Scientist: The target is a cytoplasmic protein from Enterobacterales, or possibly one domain of it. Its site is a mostly helical surface with a short loop, and the design is a 91-residue minibinder that meets it with two helices and their connecting loop.

Target sequence: MNFTGNEVLSAAIAALSNDMCDLHLRLRGLVSTYYWNSDVLAERLAGHILRDAHDRYVEIYKTINELEHHFKD

Starting binder: SNPELAKMEKELLKQIAPLKKEMSKIEKKYDKLFDKILPLIISGGLANPKTKAKVDKLSAKQAVLMAEIDKVSGKLIALEAQLDAVRAAAQ

Folding the sequences together gives this model.
């Protein structure tokens, strides 16, 4: 279904998508620090959880981006 | 002060170092794939069949790297737990 012409909804989804992109970058940074580059077992174990959360977050972001593209010409 | 514990620590550190190097190599490959994936999601979106196919292929390469890193990470976690135990015993 095409949502072209619903400007309020389209703007809200675009704003959400931008916030999710910013949060993705923060998650990548945490994964780099605590999973990939940690020297401490406790940090690496927490980093593994952060890695898993980030992988799932990317799947959610893909879904939101797909919705956003239904508003574009 | 315990020479056997000091020897065990040294041997564990020798095993840990190459695994950390392997993790760093895999991280670089993994992040490079994200750098390719994110612009494709943003610019064309997953509603475009060709863009979706490209993203799926790049994501599959990431999955292969994650399977590889799971083996390295598992060994590293086990060695780091042994190192923690050796260091605790030495206090």
């Amino acid at each position: 279904m095409n949502f072209t012409g619903n400007e309020v909804l389209s703007a809200a989804i675009a704003a959400l998508s931008n916030d999710m992109c910013d949060l993705h970058l923060r998650l990548r940074g945490l994964v780099s620090t605590y999973y990939w580059n940690s020297d401490v077992l406790a940090e690496r174990l927490a980093g593994h959880i952060l890695r898993d959360a980030h992988d799932r977050y990317v799947e959610i972001y893909k879904t939101i981006n797909e919705l956003e593209h239904h508003f574009k010409d | 002060s315990n020479p056997e514990l000091a020897k065990m620590e040294k041997e564990l550190l020798k095993q840990i170092a190459p695994l950390k190097k392997e993790m760093s190599k895999i991280e670089k490959k993994y992040d490079k794939l994200f750098d390719k994936i994110l612009p494709l999601i943003i610019s064309g979106g997953l509603a475009n069949p060709k863009t979706k196919a490209k993203v799926d292929k790049l994501s599959a390469k990431q999955a292969v790297l994650m399977a590889e890193i799971d083996k390295v990470s598992g060994k590293l976690i086990a060695l780091e737990a042994q190192l923690d135990a050796v260091r605790a015993a030495a206090q």

Colleague: Every statement about binding here comes from a prediction, and the structures too are computed rather than measured.

Scientist: The first round substitutes E27V and Y30Q on the binder's first helix. What happens?

Colleague: Predicted binding is greatly reduced. Binder Glu27 starts out hydrogen-bonded to target Ser32 and Asn37, binder Tyr30 to target Asp55, and both lie against target Trp36. The variant cannot be placed reliably, so its contacts are unknown, though valine's side chain cannot form hydrogen bonds and glutamine offers no ring.

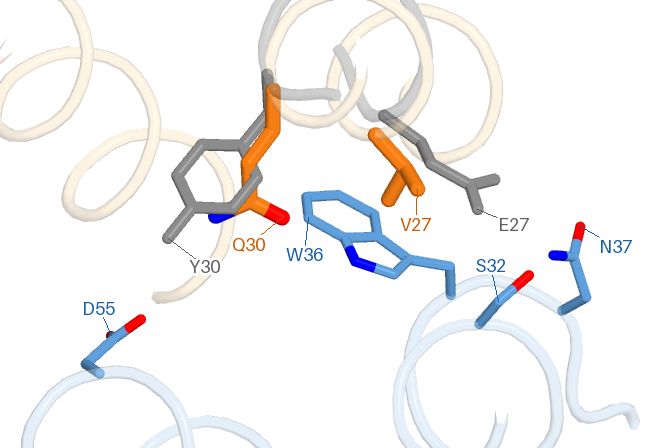
E27V and Y30Q are overlaid on the earlier pose, with old side chains gray, new ones orange, and target Ser32, Trp36, Asn37 and Asp55 blue. Here and below, any dashes link polar atoms that lie close in one sampled model; the text counts only contacts that most of the models share.

Scientist: What about S59D and D70Y, on the second helix?

Colleague: That variant is less likely to bind than the start, by the model. Originally, binder Ser59 hydrogen-bonds to target Lys62, and binder Asp70 forms a salt bridge with target Arg51. The new arrangement is uncertain, but tyrosine lacks the charge for that bridge.

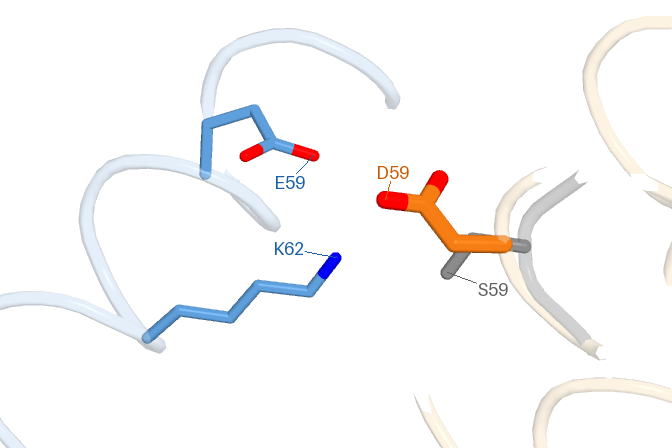
S59D is overlaid on the earlier pose beside target Glu59 and Lys62.

Scientist: And E27Q with I41M?

Colleague: This design is predicted to bind much more tightly and becomes the running best. Binder Gln27 keeps glutamate's contacts without its charge, while binder Met41, like isoleucine, rests against target Tyr61, Lys62 and Asn65. The binder's loop gains a backbone hydrogen bond to target Asn65 and contact with target His69. Flexible methionine may let that end settle, but neither substitution is tested alone.

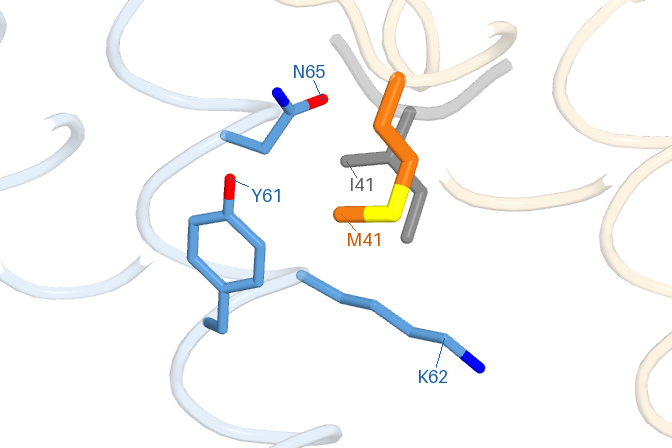
I41M is shown with target Tyr61, Lys62 and Asn65.

Scientist: On that background, how do I26T and Y30V fare?

Colleague: The modelled interaction gets much weaker. Binder Ile26 and Tyr30 both lean on target Trp36 in the running best. No dependable placement emerges for the variant, but these smaller side chains would plausibly leave the broad tryptophan ring less covered.

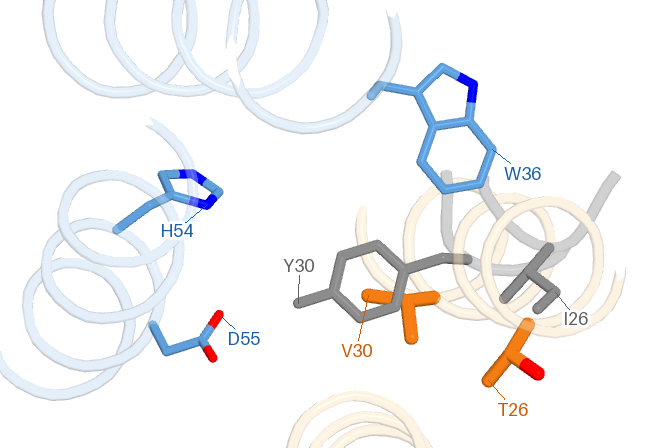
Y30V and I26T appear near target Trp36, His54 and Asp55.

Scientist: What do F34L and M66R do?

Colleague: They reduce predicted binding. Binder Phe34 touches target His24, Arg28, His54 and Val58, whereas leucine reaches only Arg28. Binder position 66 trades packing against target Arg51 for a salt bridge to target Asp55, and binder Gln27 loses its hydrogen bonds. The gains apparently fall short of the losses.

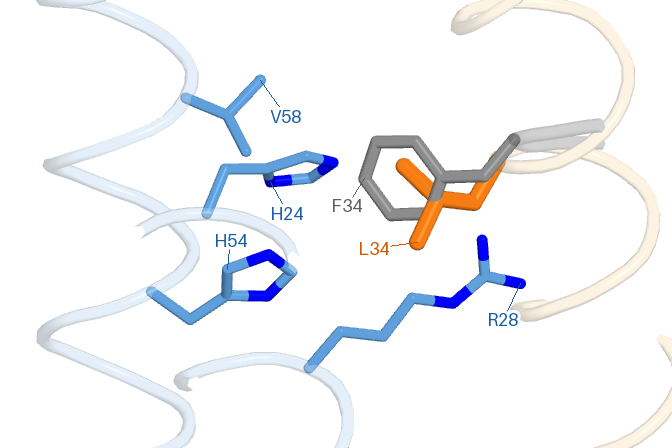
F34L is shown among target His24, Arg28, His54 and Val58.

Scientist: And D70G by itself?

Colleague: Binding is far less likely, by the model. The salt bridge from binder Asp70 to target Arg51 disappears, and glycine makes no lasting contact. That suggests the charge pair matters, although glycine may also loosen the helix.

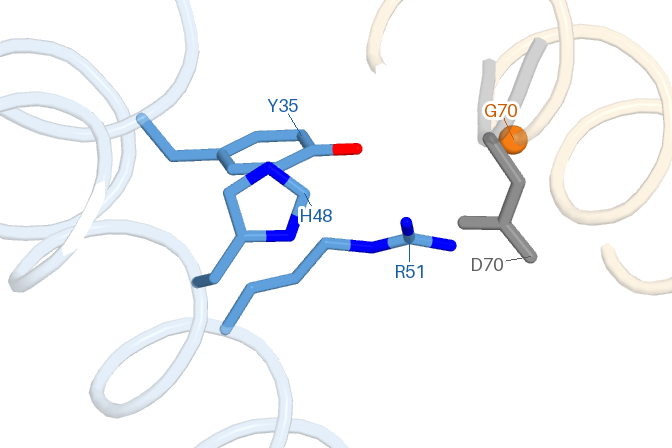
D70G is shown with target Tyr35, His48 and Arg51.

Scientist: How about K20T together with D31F?

Colleague: Predicted binding falls sharply. These substitutions remove the charges that pair binder Lys20 with target Asp39 and binder Asp31 with target Arg28. Losing those bridges is a reasonable explanation, but the variant's position is too uncertain to describe new contacts.

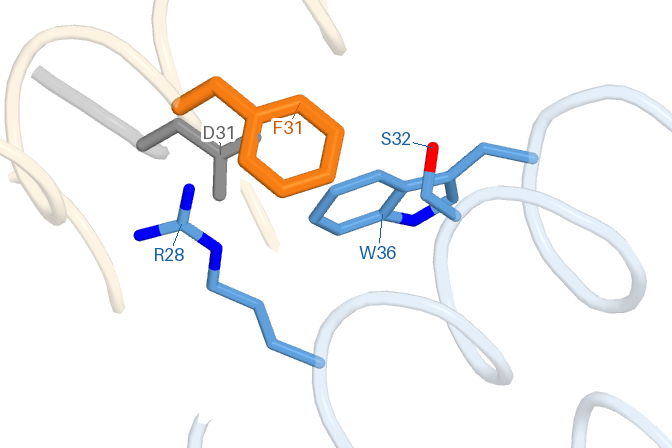
D31F appears beside target Arg28, Ser32 and Trp36.

Scientist: What does F34Y do alone?

Colleague: The design is predicted to bind more weakly. Binder Tyr34 still meets target His24, Arg28 and His54 but loses Val58. The added hydroxyl may shift how the ring sits.

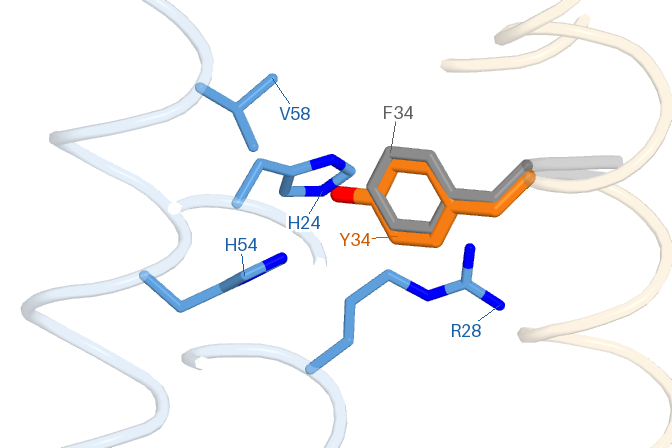
F34Y is shown with target His24, Arg28, His54 and Val58.

Scientist: And a round with K20A and Y30E?

Colleague: The modelled interaction is much weaker, with no trustworthy bound arrangement. Alanine cannot keep the bridge to target Asp39. Glutamate replaces the ring lying against target Trp36 with a negative charge, which nearby target Asp55 might repel.

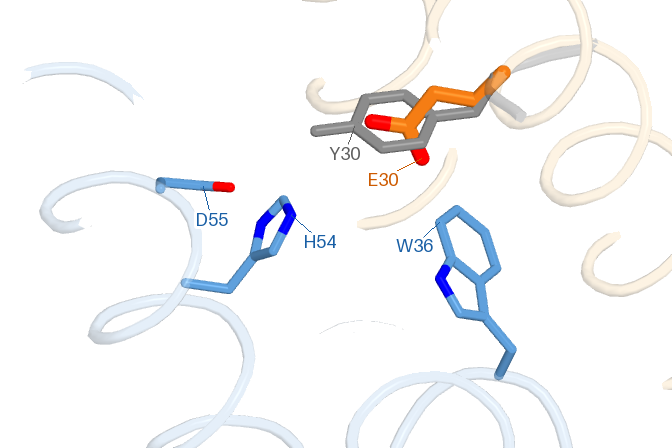
Y30E is overlaid on the earlier pose near target Trp36, His54 and Asp55.

Scientist: Farther along the second helix, what comes of E80Y?

Colleague: Predicted binding is improved, and this becomes the running best. Binder Glu80 lies against target Leu41 and Arg44, forming a salt bridge with the latter. Tyrosine gives up the bridge, keeps that packing, and both touches and hydrogen-bonds to target Asp39. A neutral ring may suit this patch of mixed charge better.

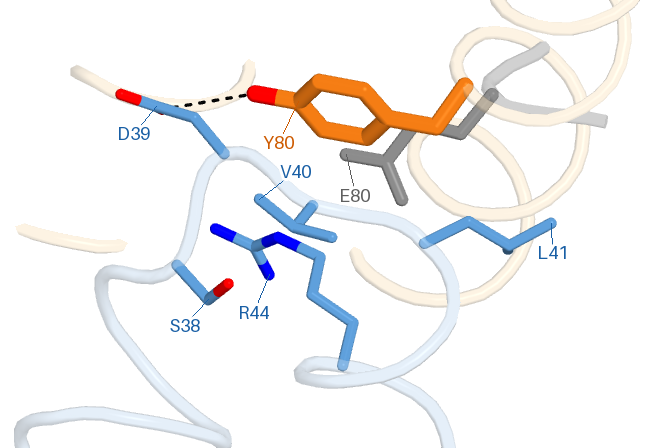
E80Y is shown beside target Asp39, Leu41 and Arg44.

Scientist: What about M41Y, S43L and A47F, around the binder's loop?

Colleague: Together they make binding less likely, by the model. Binder Tyr41 keeps methionine's packing partners, and binder Phe47 extends from target His69 to Glu66 and His70. However, binder position 43 loses its backbone hydrogen bond to target Lys72, and binder Gly45 and Leu46 lose theirs to target Asn65. The added bulk may displace the loop.

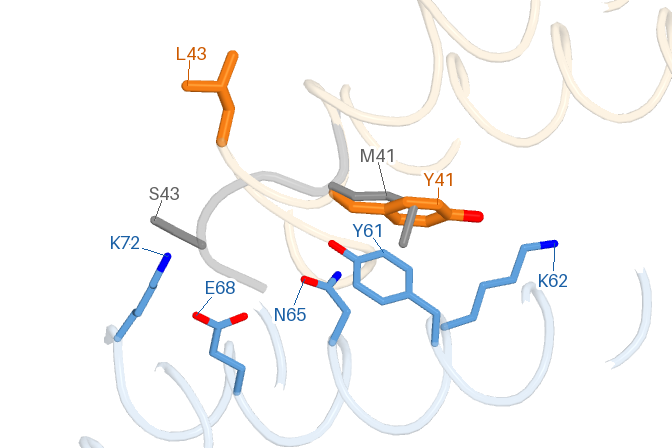
M41Y and S43L appear with target Tyr61, Lys62, Asn65 and Lys72.

Scientist: And Y80H?

Colleague: Predicted binding is essentially unchanged, so tyrosine stays. Binder His80 touches target Asp39 and Leu41 and hydrogen-bonds to the backbone of that aspartate. It loses target Arg44, which binder Leu76 picks up. The smaller ring seems an adequate stand-in.

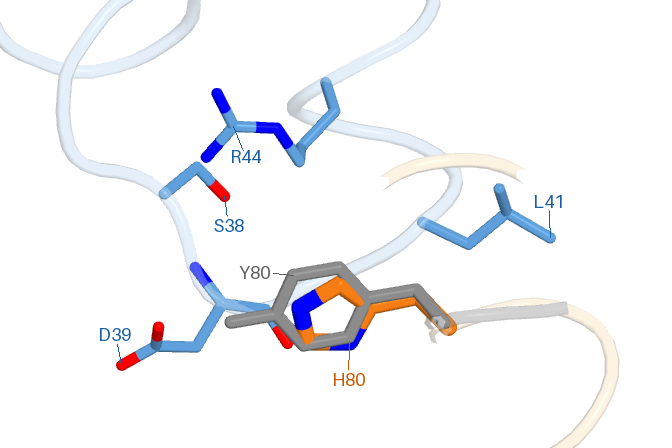
Y80H is shown with target Ser38, Asp39, Leu41 and Arg44.

Scientist: What happens with I69A?

Colleague: The modelled interaction gets stronger, giving a new running best. Binder Ala69 still touches target Tyr35 and Trp36, and neighbouring binder Asp70 gains a backbone hydrogen bond with that tyrosine. A smaller side chain probably lets the helix sit closer to the rings.

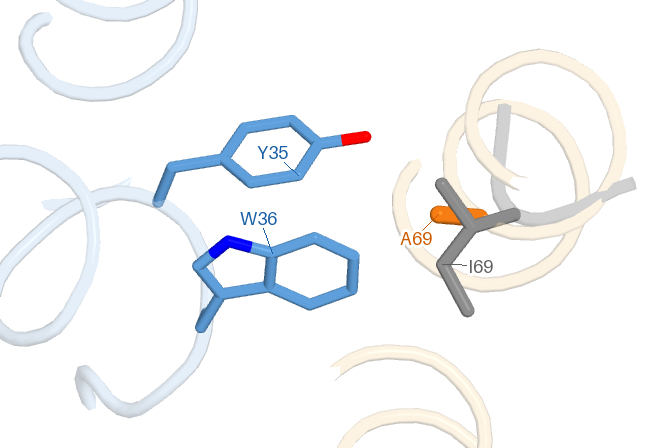
I69A appears against target Tyr35 and Trp36.

Scientist: How do M23L and L46H compare?

Colleague: The variant is about as likely to bind, by the model, and neither substitution is kept. Binder Leu23 retains target Trp36 but loses Tyr35. Binder His46 reproduces leucine's contacts with target Lys62, Asn65 and Glu66, which suggests some tolerance there.

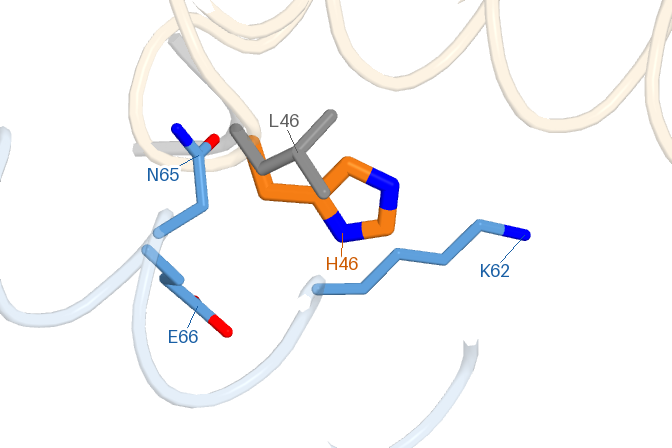
L46H is shown with target Lys62, Asn65 and Glu66.

Scientist: What about F34D, S43N and Y80F together?

Colleague: This design is predicted to bind more tightly, and all three enter the running best. Binder Asp34 exchanges aromatic packing for a hydrogen bond to target His24 and a salt bridge to target Arg28, which binder Asp35 now also pairs with. Binder position 43 still only grazes target His69. Binder Phe80 stays against target Asp39 and Arg44 but loses the hydrogen bond and target Leu41. The acidic cluster is a plausible reason for the gain, though no variant isolates it.

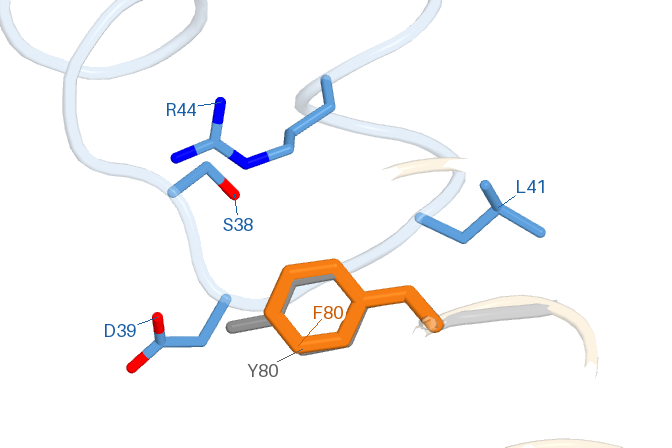
Y80F appears beside target Ser38, Asp39, Leu41 and Arg44.

Scientist: And I26M with M41F?

Colleague: Predicted binding is reduced. Binder Met26 still touches target Trp36, and binder Phe41 keeps methionine's packing partners but lacks its backbone hydrogen bond to target His69. So small a difference does not clearly explain the result.

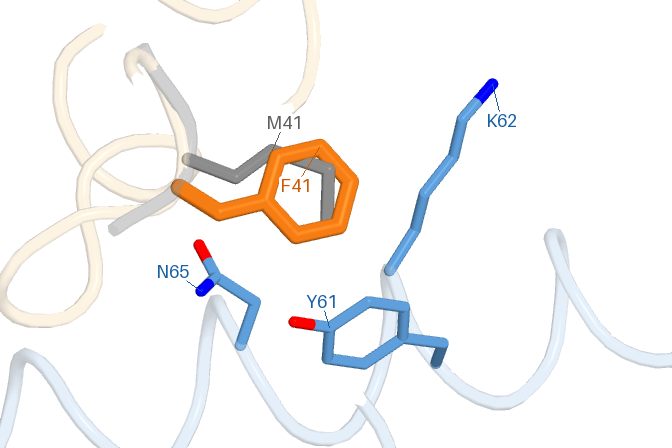
M41F is shown with target Tyr61, Lys62 and Asn65.

Scientist: What does M66Q do?

Colleague: The modelled interaction stays about the same, and methionine is retained. Binder Gln66 keeps contact with target Arg51 while losing target Tyr35 and Trp36, so reaching those rings from this position appears dispensable.

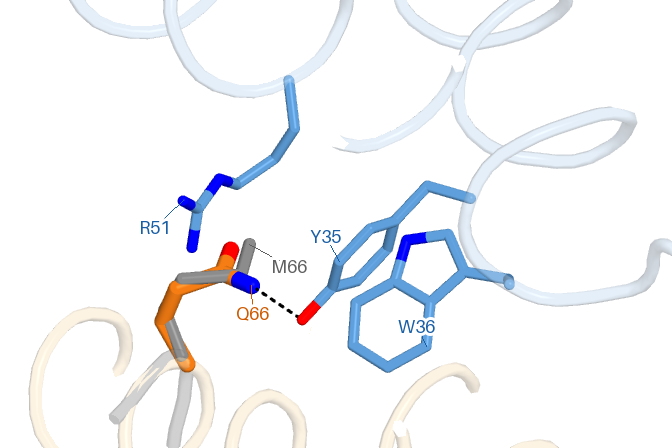
M66Q appears with target Tyr35, Trp36 and Arg51.

Scientist: How does a round with L46N, M66D and A69Y go?

Colleague: The variant is predicted to bind much more weakly. Binder Asn46 only brushes target Lys62 and Glu66 and loses the backbone bond to target Asn65. Binder Asp66 swaps its packing for a salt bridge to target Arg51. Binder Tyr69 adds hydrogen bonds to target His48 and the backbone of target Tyr35. Its bulk or the loosened loop may outweigh those additions.

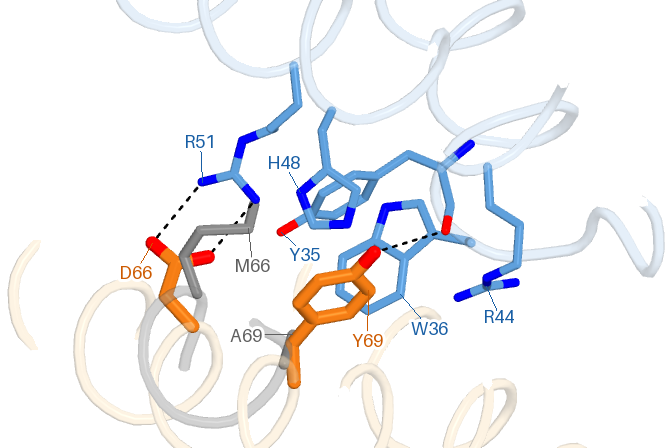
A69Y and M66D are shown near target Tyr35, Trp36, His48 and Arg51.

Scientist: And Q27W, L38T and S59W?

Colleague: Predicted binding is greatly reduced. Binder Trp27 still touches target Trp36 but loses the hydrogen bonds to target Ser32 and Asn37. Binder Thr38 loses leucine's contact with target His24, and binder Trp59 rests on target Lys62 without serine's hydrogen bond. Large rings seem poor replacements for these polar contacts, although the three effects cannot be separated.

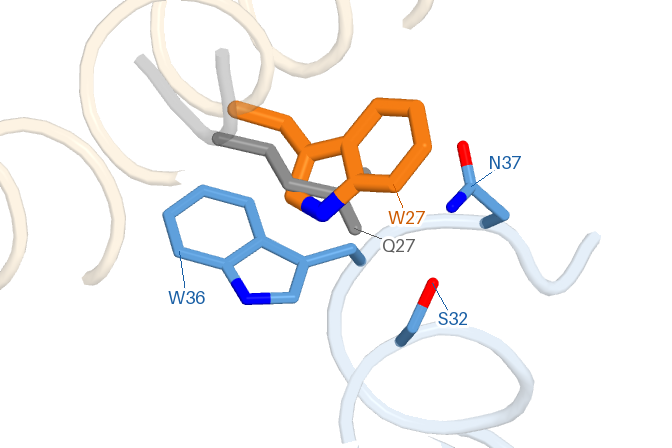
Q27W appears beside target Ser32, Trp36 and Asn37.

Scientist: Which design ranks highest overall?

Colleague: The one carrying E27Q, F34D, I41M, S43N, I69A and E80F, which is predicted to bind much more tightly than the start and has a confidently modelled interface.

Its sequence: SNPELAKMEKELLKQIAPLKKEMSKIQKKYDKLDDKILPLMINGGLANPKTKAKVDKLSAKQAVLMAEADKVSGKLIALFAQLDAVRAAAQ

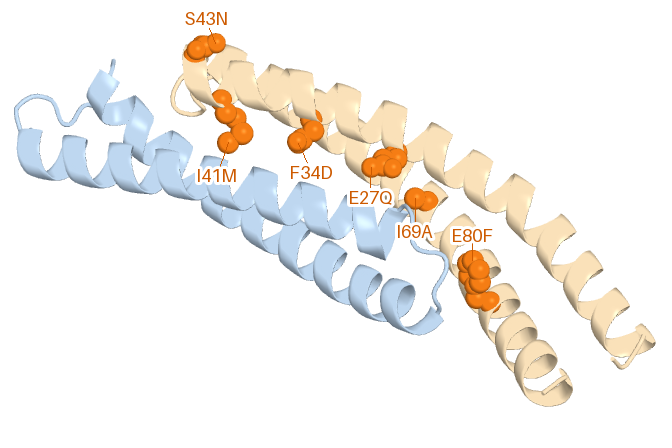
The whole complex shows the target in pale blue and the binder in pale orange, with side chains that differ from the start as orange spheres.

Scientist: So what does this target want from a binder?

Colleague: The predictions favor nonpolar cover for the target's Tyr35 and Trp36 patch, supplied by binder Met23, Ile26, Tyr30 and a small Ala69. Beside it, they favor binder Gln27 hydrogen-bonding to target Ser32 and Asn37. Complementary charges surround this centre: binder Asp70 with target Arg51, binder Lys20 with target Asp39, and binder Asp31, Asp34 and Asp35 with target Arg28. Of these pairs, only the first is tested by a lone substitution that removes it.

At one end, the model prefers a ring at binder position 80, against target Asp39 and Arg44. At the other, it prefers binder Met41 against target Tyr61, Lys62 and Asn65, with the loop close enough for backbone hydrogen bonding.

The predictions argue against glycine at binder position 70 and tyrosine at 34. With less certainty, because the substitutions come in groups, they also disfavor removing the ring at binder position 30 or putting large aromatics at 27, 41 or 69.